Designing a minibinder for a Rieske domain-containing protein from Ktedonobacterales

Target sequence: MQYHVCHESDIPRGERRSYTVKNIPITLIHSEHGEFYAIYSICPHQRGPLGEGTLTGLTEANQPGDEFGYSRAGEIIRCPWHSFAFDVTTGSCLTAPDKYRVRTYQVKVDKQEVFLEI

Starting binder sequence: DPYGSKAAFDRAAAVVARALAGYRDLIFADPDPRDPSILKVDSIDRRDLRTRTYRIPIRDVLEYGEDGDPRKLRELRDEMRRALQ

This is the structural model for those sequences.
Amino acid sequence: MQYHVCHESDIPRGERRSYTVKNIPITLIHSEHGEFYAIYSICPHQRGPLGEGTLTGLTEANQPGDEFGYSRAGEIIRCPWHSFAFDVTTGSCLTAPDKYRVRTYQVKVDKQEVFLEI
Amino acid sequence: DPYGSKAAFDRAAAVVARALAGYRDLIFADPDPRDPSILKVDSIDRRDLRTRTYRIPIRDVLEYGEDGDPRKLRELRDEMRRALQ
């Protein structure tokens, strides 16, 4: 089922906003490159307020000599309680991928209106 | 404040990525929530999940790291690695 949530302009790029949709706490993220993502607002670690977390990118510094930099701006959200980092596109936890995942929801944009599929 | 802008932050985050190249931990850089001209660098040890935090003015990151001087970049790296161990 599709549920209308907001207008595209309600969430500027690089920002997120929390909603209750069908009694589910869901956070919509408008990434720096113009995509919308939706995640469950509660951190799976100890139920911290993941939806209030910092949107960031990836500053991975893995190997000498590799291409390095800041990428994926607005696609990583970090829980404010214990800094667990989640990829909003997949729900995977970067800090502890074998232990935690957050639920994601499919987002559709139609004529600048944002819908969630639940 | 030019060092509190998103553009300054993006440039500083790129400097941190270069300075910590090859560092074992997972690194995140964000604006400090209390002062966006301060860069908050978190290092998360993948083995035990301990988090270490280092804070540095974005102005200092850019003045040390952006001009391409390898000596200055090594000094920044060494400071961060000491603080993040």

All structures and effects described here are computed predictions, and real binding may differ.

Problem. The starting binder is the first reference. Its Ala14, in helix 1, only grazes target Gly69 and Tyr70. State whether Ala14→Asn is predicted to be favourable or unfavourable for binding.

Solution. Favourable. Asn14 rests against Tyr70 and hydrogen-bonds to its backbone, which probably explains the gain, since a methyl group cannot form such a bond. Elsewhere, binder Ala17 meets target Thr59, while binder Lys6 loses its salt bridge to target Glu32. This variant becomes the reference.

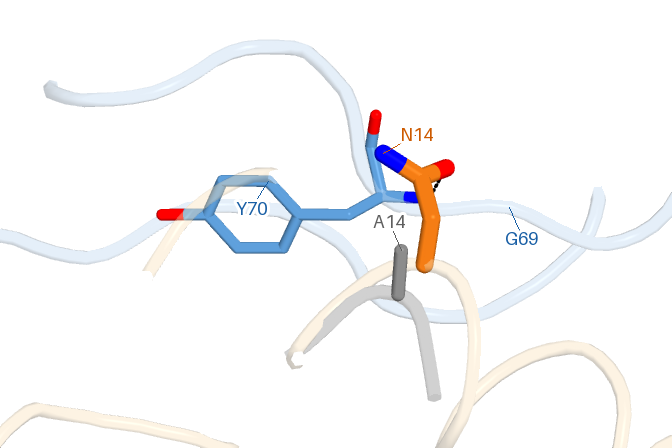
Ala14→Asn beside target Gly69 and Tyr70, with the old side chain gray, the new one orange and target residues blue. Dashes in these pictures mark polar contacts in a single prediction; some don't hold up in repeat predictions, and the text doesn't count them.

Problem. Consider Phe9→Ser/Arg18→Asn/Ala21→Leu/Asp42→Tyr. In helix 1, Phe9 lies against target Tyr70 and Arg18 brushes target Phe68. Loop residue Ala21 contacts Phe68, and Asp42 in strand 2 forms a salt bridge with target Arg78. Does the set raise, lower, or preserve predicted binding?

Solution. Lowers it sharply, and the model cannot place the binder reliably. Losing an aromatic contact and a charge pair could both matter, but no single substitution can be blamed.

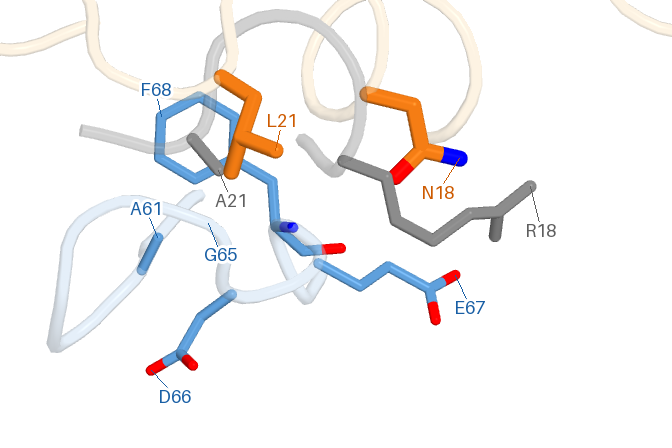
Ala21→Leu and Arg18→Asn near target Asp66, Glu67 and Phe68.

Problem. Asp10, in helix 1, has only slight contact with target Tyr70. Indicate whether Asp10→Tyr raises, lowers, or preserves predicted binding.

Solution. Raises it. Tyr10 packs against target Tyr70 and Ala73, and the salt bridge from binder Lys6 to target Glu32 returns. A broad ring likely covers this patch better than a short carboxylate. The reference now includes Tyr10.

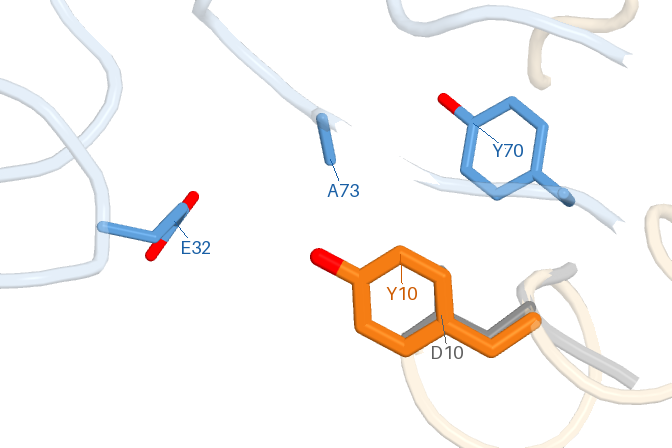
Asp10→Tyr with target Glu32, Tyr70 and Ala73.

Problem. Phe28, in strand 1, sits against target Thr56, Arg78 and Ala85. State whether Phe28→Leu is expected to be favourable or unfavourable for binding.

Solution. Unfavourable. Leu28 keeps Arg78 but loses Thr56 and Ala85, although binder Ala29 gains a backbone hydrogen bond to Thr56. Leucine is hydrophobic too, but seems too small to span this site.

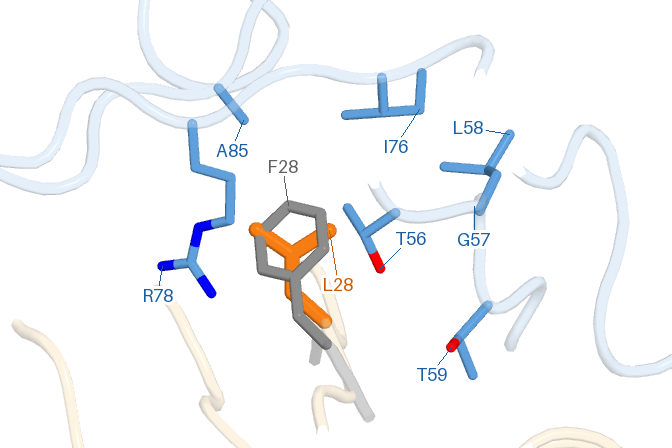
Phe28→Leu among target Thr56, Ile76, Arg78 and Ala85.

Problem. Consider Arg18→Asn alone. Arg18, in helix 1, lightly touches target Glu67 and Phe68. Does the substitution raise, lower, or preserve modelled binding?

Solution. Lowers it. Asn18 skims target Phe68 and Gly69 and no longer reaches Glu67, while binder Ile44 picks up target Thr95. Removing a long, positive side chain near a glutamate may cost some electrostatic attraction.

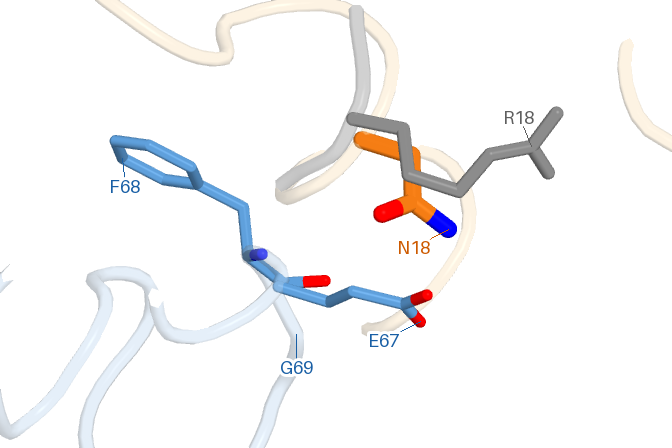
Arg18→Asn near target Glu67, Phe68 and Gly69.

Problem. In helix 1, Ala13 contacts target Tyr70, and Ala17 contacts target Thr59 and Gly69. In strand 1, Ile27 rests on Thr59 and hydrogen-bonds to it through the backbone, while Ala29 grazes target Thr56 and Tyr70. Indicate whether Ala13→Gln/Ala17→Tyr/Ile27→Phe/Ala29→Tyr raises, lowers, or preserves predicted binding.

Solution. Lowers it greatly, leaving no dependable model of the complex. Every substitution adds bulk, so crowding is plausible, though this variant cannot show where.

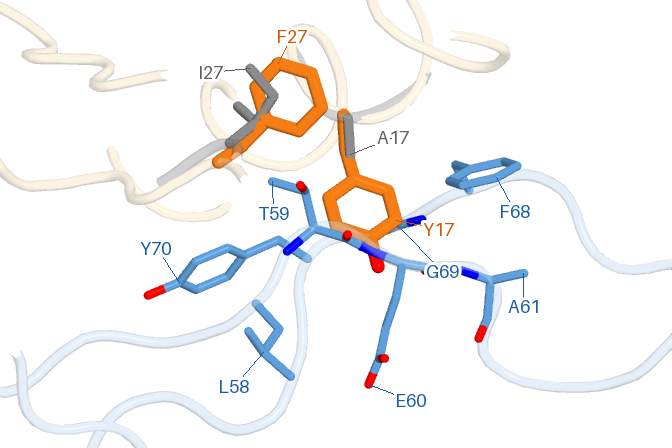
Ala17→Tyr and Ile27→Phe laid onto the reference's pose, near target Thr59, Phe68, Gly69 and Tyr70.

Problem. Ala13, in helix 1, lies against target Tyr70. State whether Ala13→Leu is predicted to be favourable or unfavourable for binding.

Solution. Strongly unfavourable. The binder's position becomes uncertain. Alanine probably lets the helix approach Tyr70 closely, leaving no room for a longer side chain.

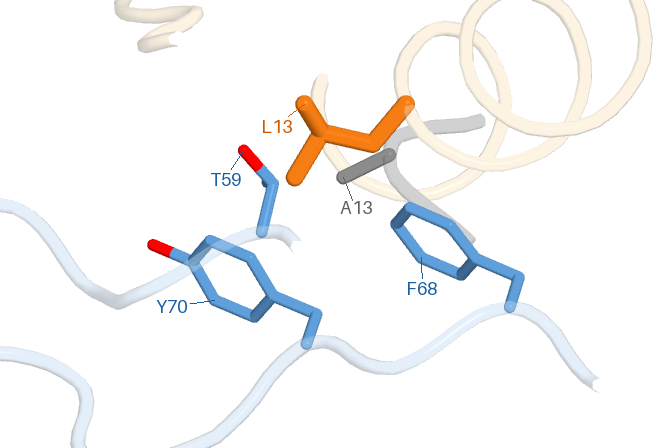
Ala13→Leu with target Thr59, Phe68 and Tyr70.

Problem. Consider Asp42→Phe. Asp42, in strand 2, lies against target Arg78 and forms a salt bridge with it. Does the substitution raise, lower, or preserve predicted binding?

Solution. Lowers it. Phe42 contacts Arg78 and also target Ser83, but the salt bridge is gone. The extra packing apparently cannot replace the charge pair.

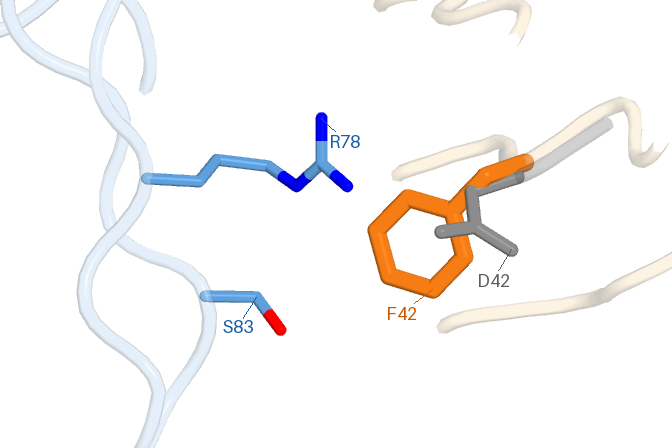
Asp42→Phe beside target Arg78 and Ser83.

Problem. Ala29, in strand 1, is in marginal contact with target Thr56 and Tyr70. Indicate whether Ala29→Ile raises, lowers, or preserves expected binding.

Solution. Roughly preserves it. Ile29 packs against Tyr70 and makes backbone hydrogen bonds with Thr56 and Tyr70. A β-branched residue suits a strand, but why the added contacts bring no clear gain is unexplained. The reference keeps Ala29.

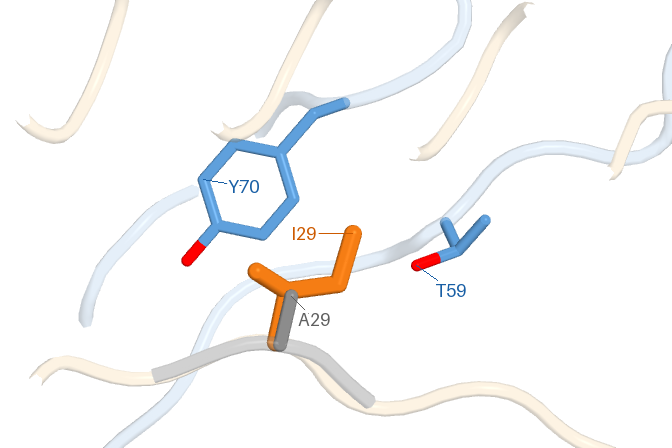
Ala29→Ile near target Thr59 and Tyr70.

Problem. Leu49, in strand 3, rests on target Phe84 and Thr95. State whether Leu49→Phe is predicted to be favourable or unfavourable for binding.

Solution. Favourable. Phe49 keeps both partners and extends to target Ala96, although binder Ile27 stops packing against target Thr59. The larger ring likely covers this mostly nonpolar patch more fully. Phe49 is carried into the reference.

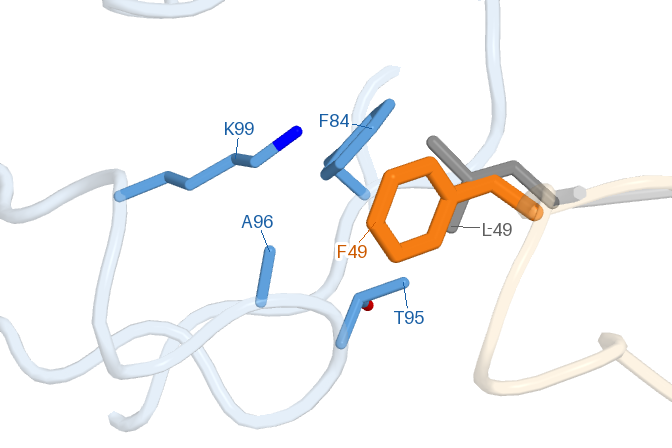
Leu49→Phe with target Phe84, Thr95, Ala96 and Lys99.

Problem. Consider Ala17→Tyr alone. Ala17, in helix 1, sits against target Thr59 and Gly69. Does the substitution raise, lower, or preserve modelled binding?

Solution. Lowers it drastically, and no trustworthy binding arrangement emerges. A residue facing glycine can lie very near the target's backbone, where a tyrosine ring probably cannot fit.

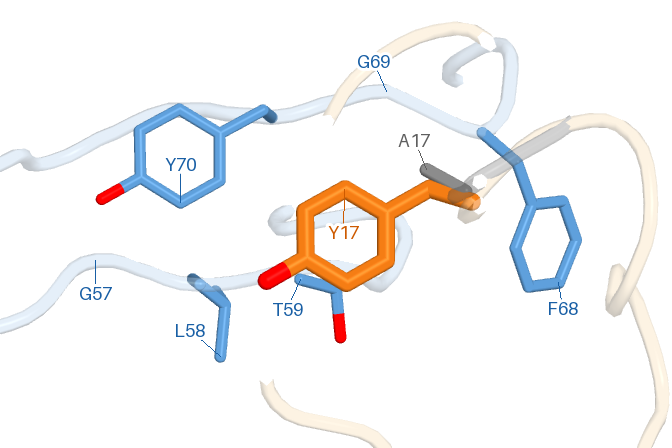
Ala17→Tyr laid onto the reference's pose, with target Thr59, Phe68, Gly69 and Tyr70.

Problem. Arg46, in a binder loop, just reaches target Glu60. Indicate whether Arg46→Glu raises, lowers, or preserves predicted binding.

Solution. Lowers it. Glu46 has no lasting contact with the target. Binder Ile27 regains target Thr59, but binder Asn14, Ala17 and Leu26 lose packing against target Tyr70, Thr59 and Thr95, respectively. Repulsion from Glu60 may shift the binder.

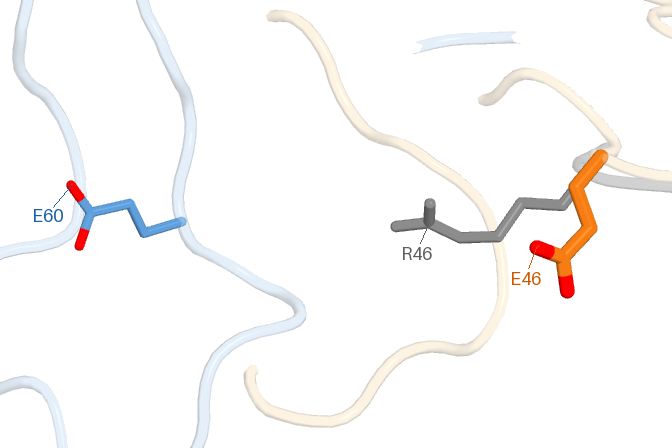
Arg46→Glu near target Glu60.

Problem. Asp30, in strand 1, hydrogen-bonds to target Thr56 and forms a salt bridge with target Arg78. State whether Asp30→Val is expected to be favourable or unfavourable for binding.

Solution. Very unfavourable. Val30 only brushes target Thr54, Leu55 and Thr56. Binder Asn14 also loses packing against target Tyr70, while binder Ile27 gains it against target Thr59. Valine's side chain can make neither of the aspartate's polar interactions, which likely accounts for the drop.

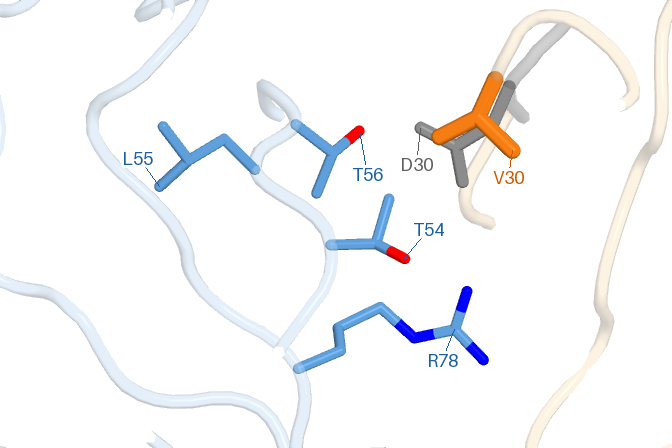
Asp30→Val with target Thr54, Leu55, Thr56 and Arg78.

Problem. Consider Asn14→Val/Ala17→Met/Ala21→Met/Ala29→Phe. In helix 1, Asn14 hydrogen-bonds to the backbone of target Tyr70, and Ala17 contacts target Thr59 and Gly69. Loop residue Ala21 meets target Phe68, and Ala29 in strand 1 grazes target Thr56, Thr59 and Tyr70. Does the set raise, lower, or preserve predicted binding?

Solution. Lowers it severely, with no reliable placement of the binder. The set removes a hydrogen-bonding amide and enlarges the alanines. Crowding at position 17 would fit the Ala17→Tyr result, but the causes cannot be separated.

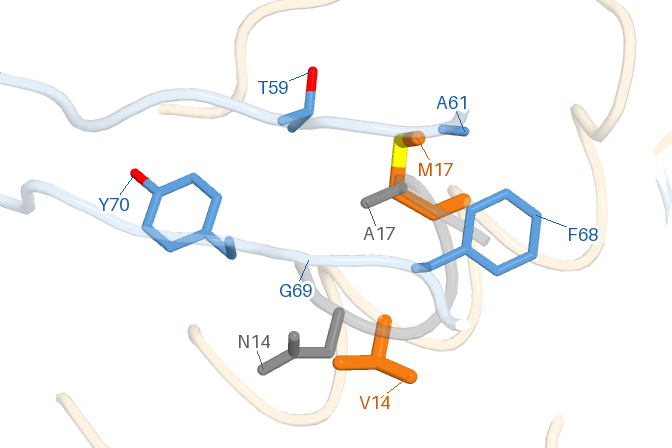
Ala17→Met and Asn14→Val near target Thr59, Phe68, Gly69 and Tyr70.

Problem. Phe28, in strand 1, contacts target Thr56, Arg78 and Ala85. Indicate whether Phe28→Val raises, lowers, or preserves modelled binding.

Solution. Lowers it greatly, and the model no longer settles on a convincing complex. Valine is smaller than leucine and is more damaging, suggesting that this site needs a large side chain to fill it.

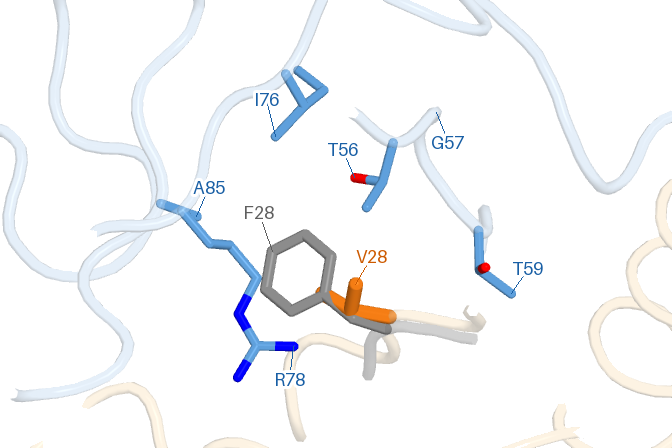
Phe28→Val among target Thr56, Ile76, Arg78 and Ala85.

Problem. Ala29, in strand 1, lightly touches target Thr56, Thr59 and Tyr70. State whether Ala29→Trp is predicted to be favourable or unfavourable for binding.

Solution. Strongly unfavourable. The binder cannot be positioned with confidence. Since isoleucine is tolerated, the space probably accepts a medium side chain but not a bulky indole.

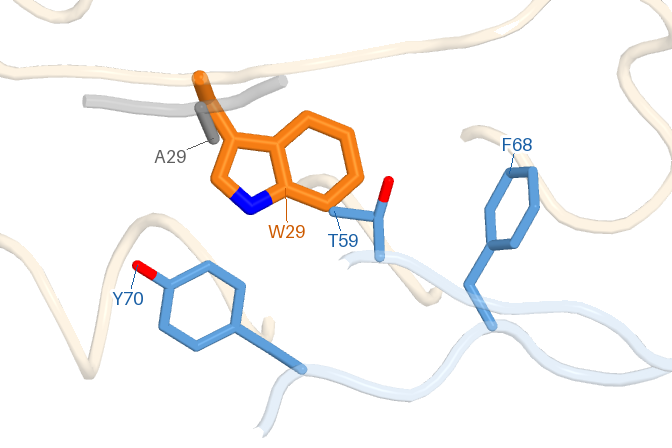
Ala29→Trp beside target Thr59, Phe68 and Tyr70.

Problem. Consider Phe9→Met/Asp42→Glu/Asp45→Val/Phe49→Gly. Phe9 in helix 1 rests on target Tyr70. In strand 2, Asp42 pairs with target Arg78 and Asp45 has no persistent partner. Phe49 in strand 3 covers target Phe84, Thr95 and Ala96. Does the set raise, lower, or preserve expected binding?

Solution. Lowers it sharply. Met9 only grazes Tyr70, and Gly49 only skims target His82 and Phe84. Glu42 keeps the salt bridge, and Val45 stays out of steady contact. Among other shifts, binder Ile27 loses its backbone hydrogen bond to target Thr59. Removing the aromatic rings is a likely cause, though neither loss is tested alone.

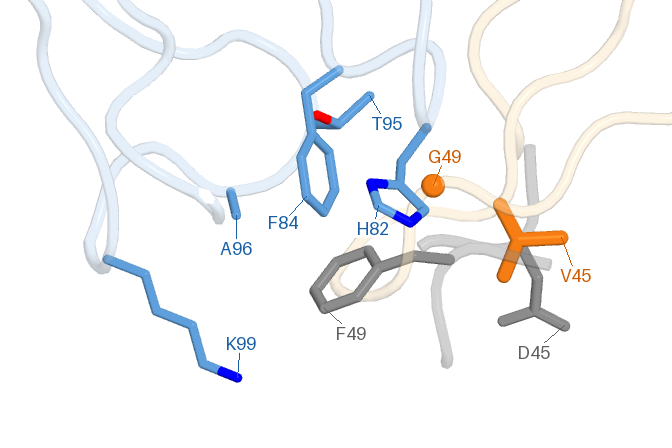
Phe49→Gly and Asp45→Val with target His82, Phe84, Thr95 and Ala96.

Problem. Arg18 in helix 1 brushes target Phe68, and loop residue Ala21 rests on it. Ala29 in strand 1 grazes target Thr56, Thr59 and Tyr70, while Ser43 in strand 2 has no regular contact. Indicate whether Arg18→Lys/Ala21→Gly/Ala29→Val/Ser43→Gly raises, lowers, or preserves predicted binding.

Solution. Raises it. Lys18 lies against target Glu67 and forms a salt bridge with it. Val29 packs against Tyr70 and makes a backbone hydrogen bond to Thr56. Gly21 largely lets go of Phe68, which binder Ala17 now contacts, and Gly43 has no steady partner. The new charge pair and packing may both help, but the gain belongs to the set, which becomes the reference.

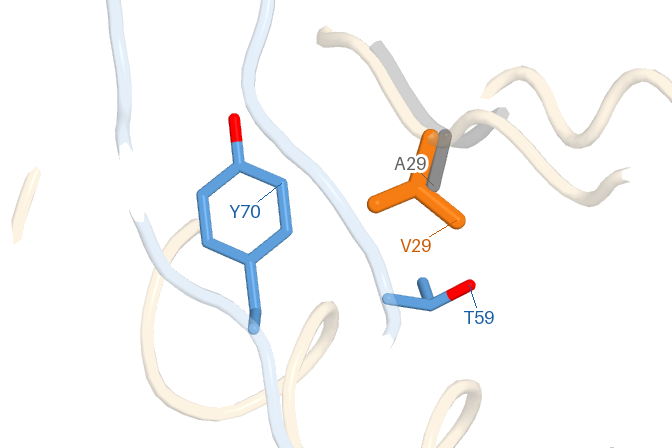
Ala29→Val near target Thr59 and Tyr70.

Problem. Lys18, in helix 1, rests on target Glu67 and forms a salt bridge with it. State whether Lys18→Met is predicted to be favourable or unfavourable for binding.

Solution. Unfavourable. Met18 loses Glu67 and only brushes target Phe68. Methionine is nearly as long as lysine but uncharged, so this result, like Arg18→Asn, suggests that positive charge matters here.

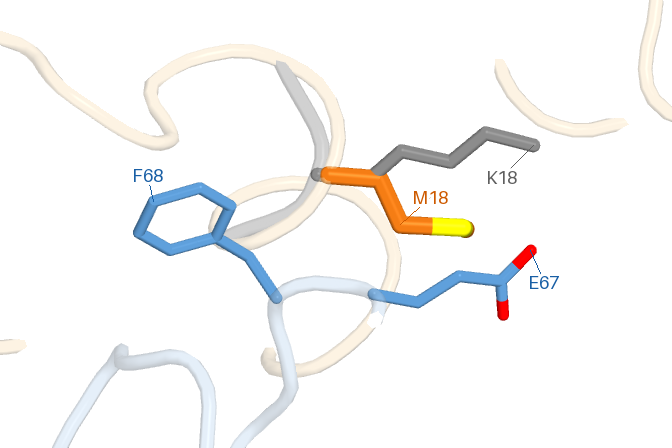
Lys18→Met beside target Glu67 and Phe68.

The best design overall carries Asp10→Tyr/Ala14→Asn/Arg18→Lys/Ala21→Gly/Ala29→Val/Ser43→Gly/Leu49→Phe. It is predicted to bind far better than the starting binder, with a confidently modelled interface.

Final binder sequence: DPYGSKAAFYRAANVVAKALGGYRDLIFVDPDPRDPSILKVDGIDRRDFRTRTYRIPIRDVLEYGEDGDPRKLRELRDEMRRALQ

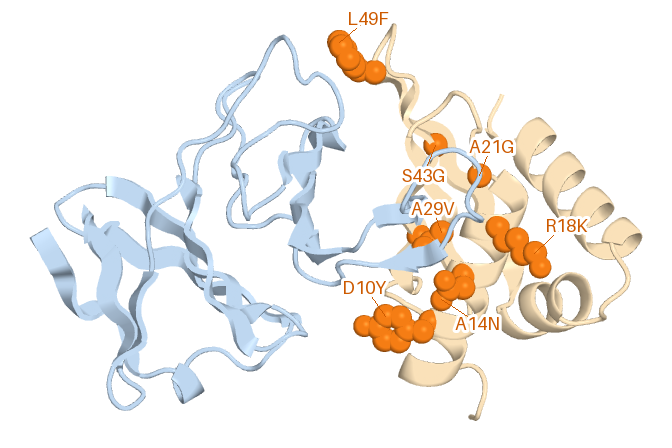
The whole final complex, with the target pale blue, the binder pale orange and side chains that differ from the start shown as orange spheres.

The predictions favour a binder whose helix 1 fits closely around target Tyr70. Binder Phe9 and Tyr10 supply aromatic packing, Asn14 hydrogen-bonds to the target's backbone, and small residues at 13 and 17 appear to allow the close approach. Binder strand 1 makes backbone hydrogen bonds to target Thr56 and Thr59, with a large ring preferred at 28 and a small or medium side chain at 29. At binder position 49, phenylalanine is favoured over leucine against target Phe84, Thr95 and Ala96.

The predictions also favour complementary charges: binder Asp30 and Asp42 at target Arg78, binder Lys18 at target Glu67, and binder Arg46 near target Glu60. They argue against adding bulk at binder positions 13 and 17, placing a large ring at 29, shrinking Phe28, reversing the charge at 46, or trading a salt bridge for a hydrophobic side chain.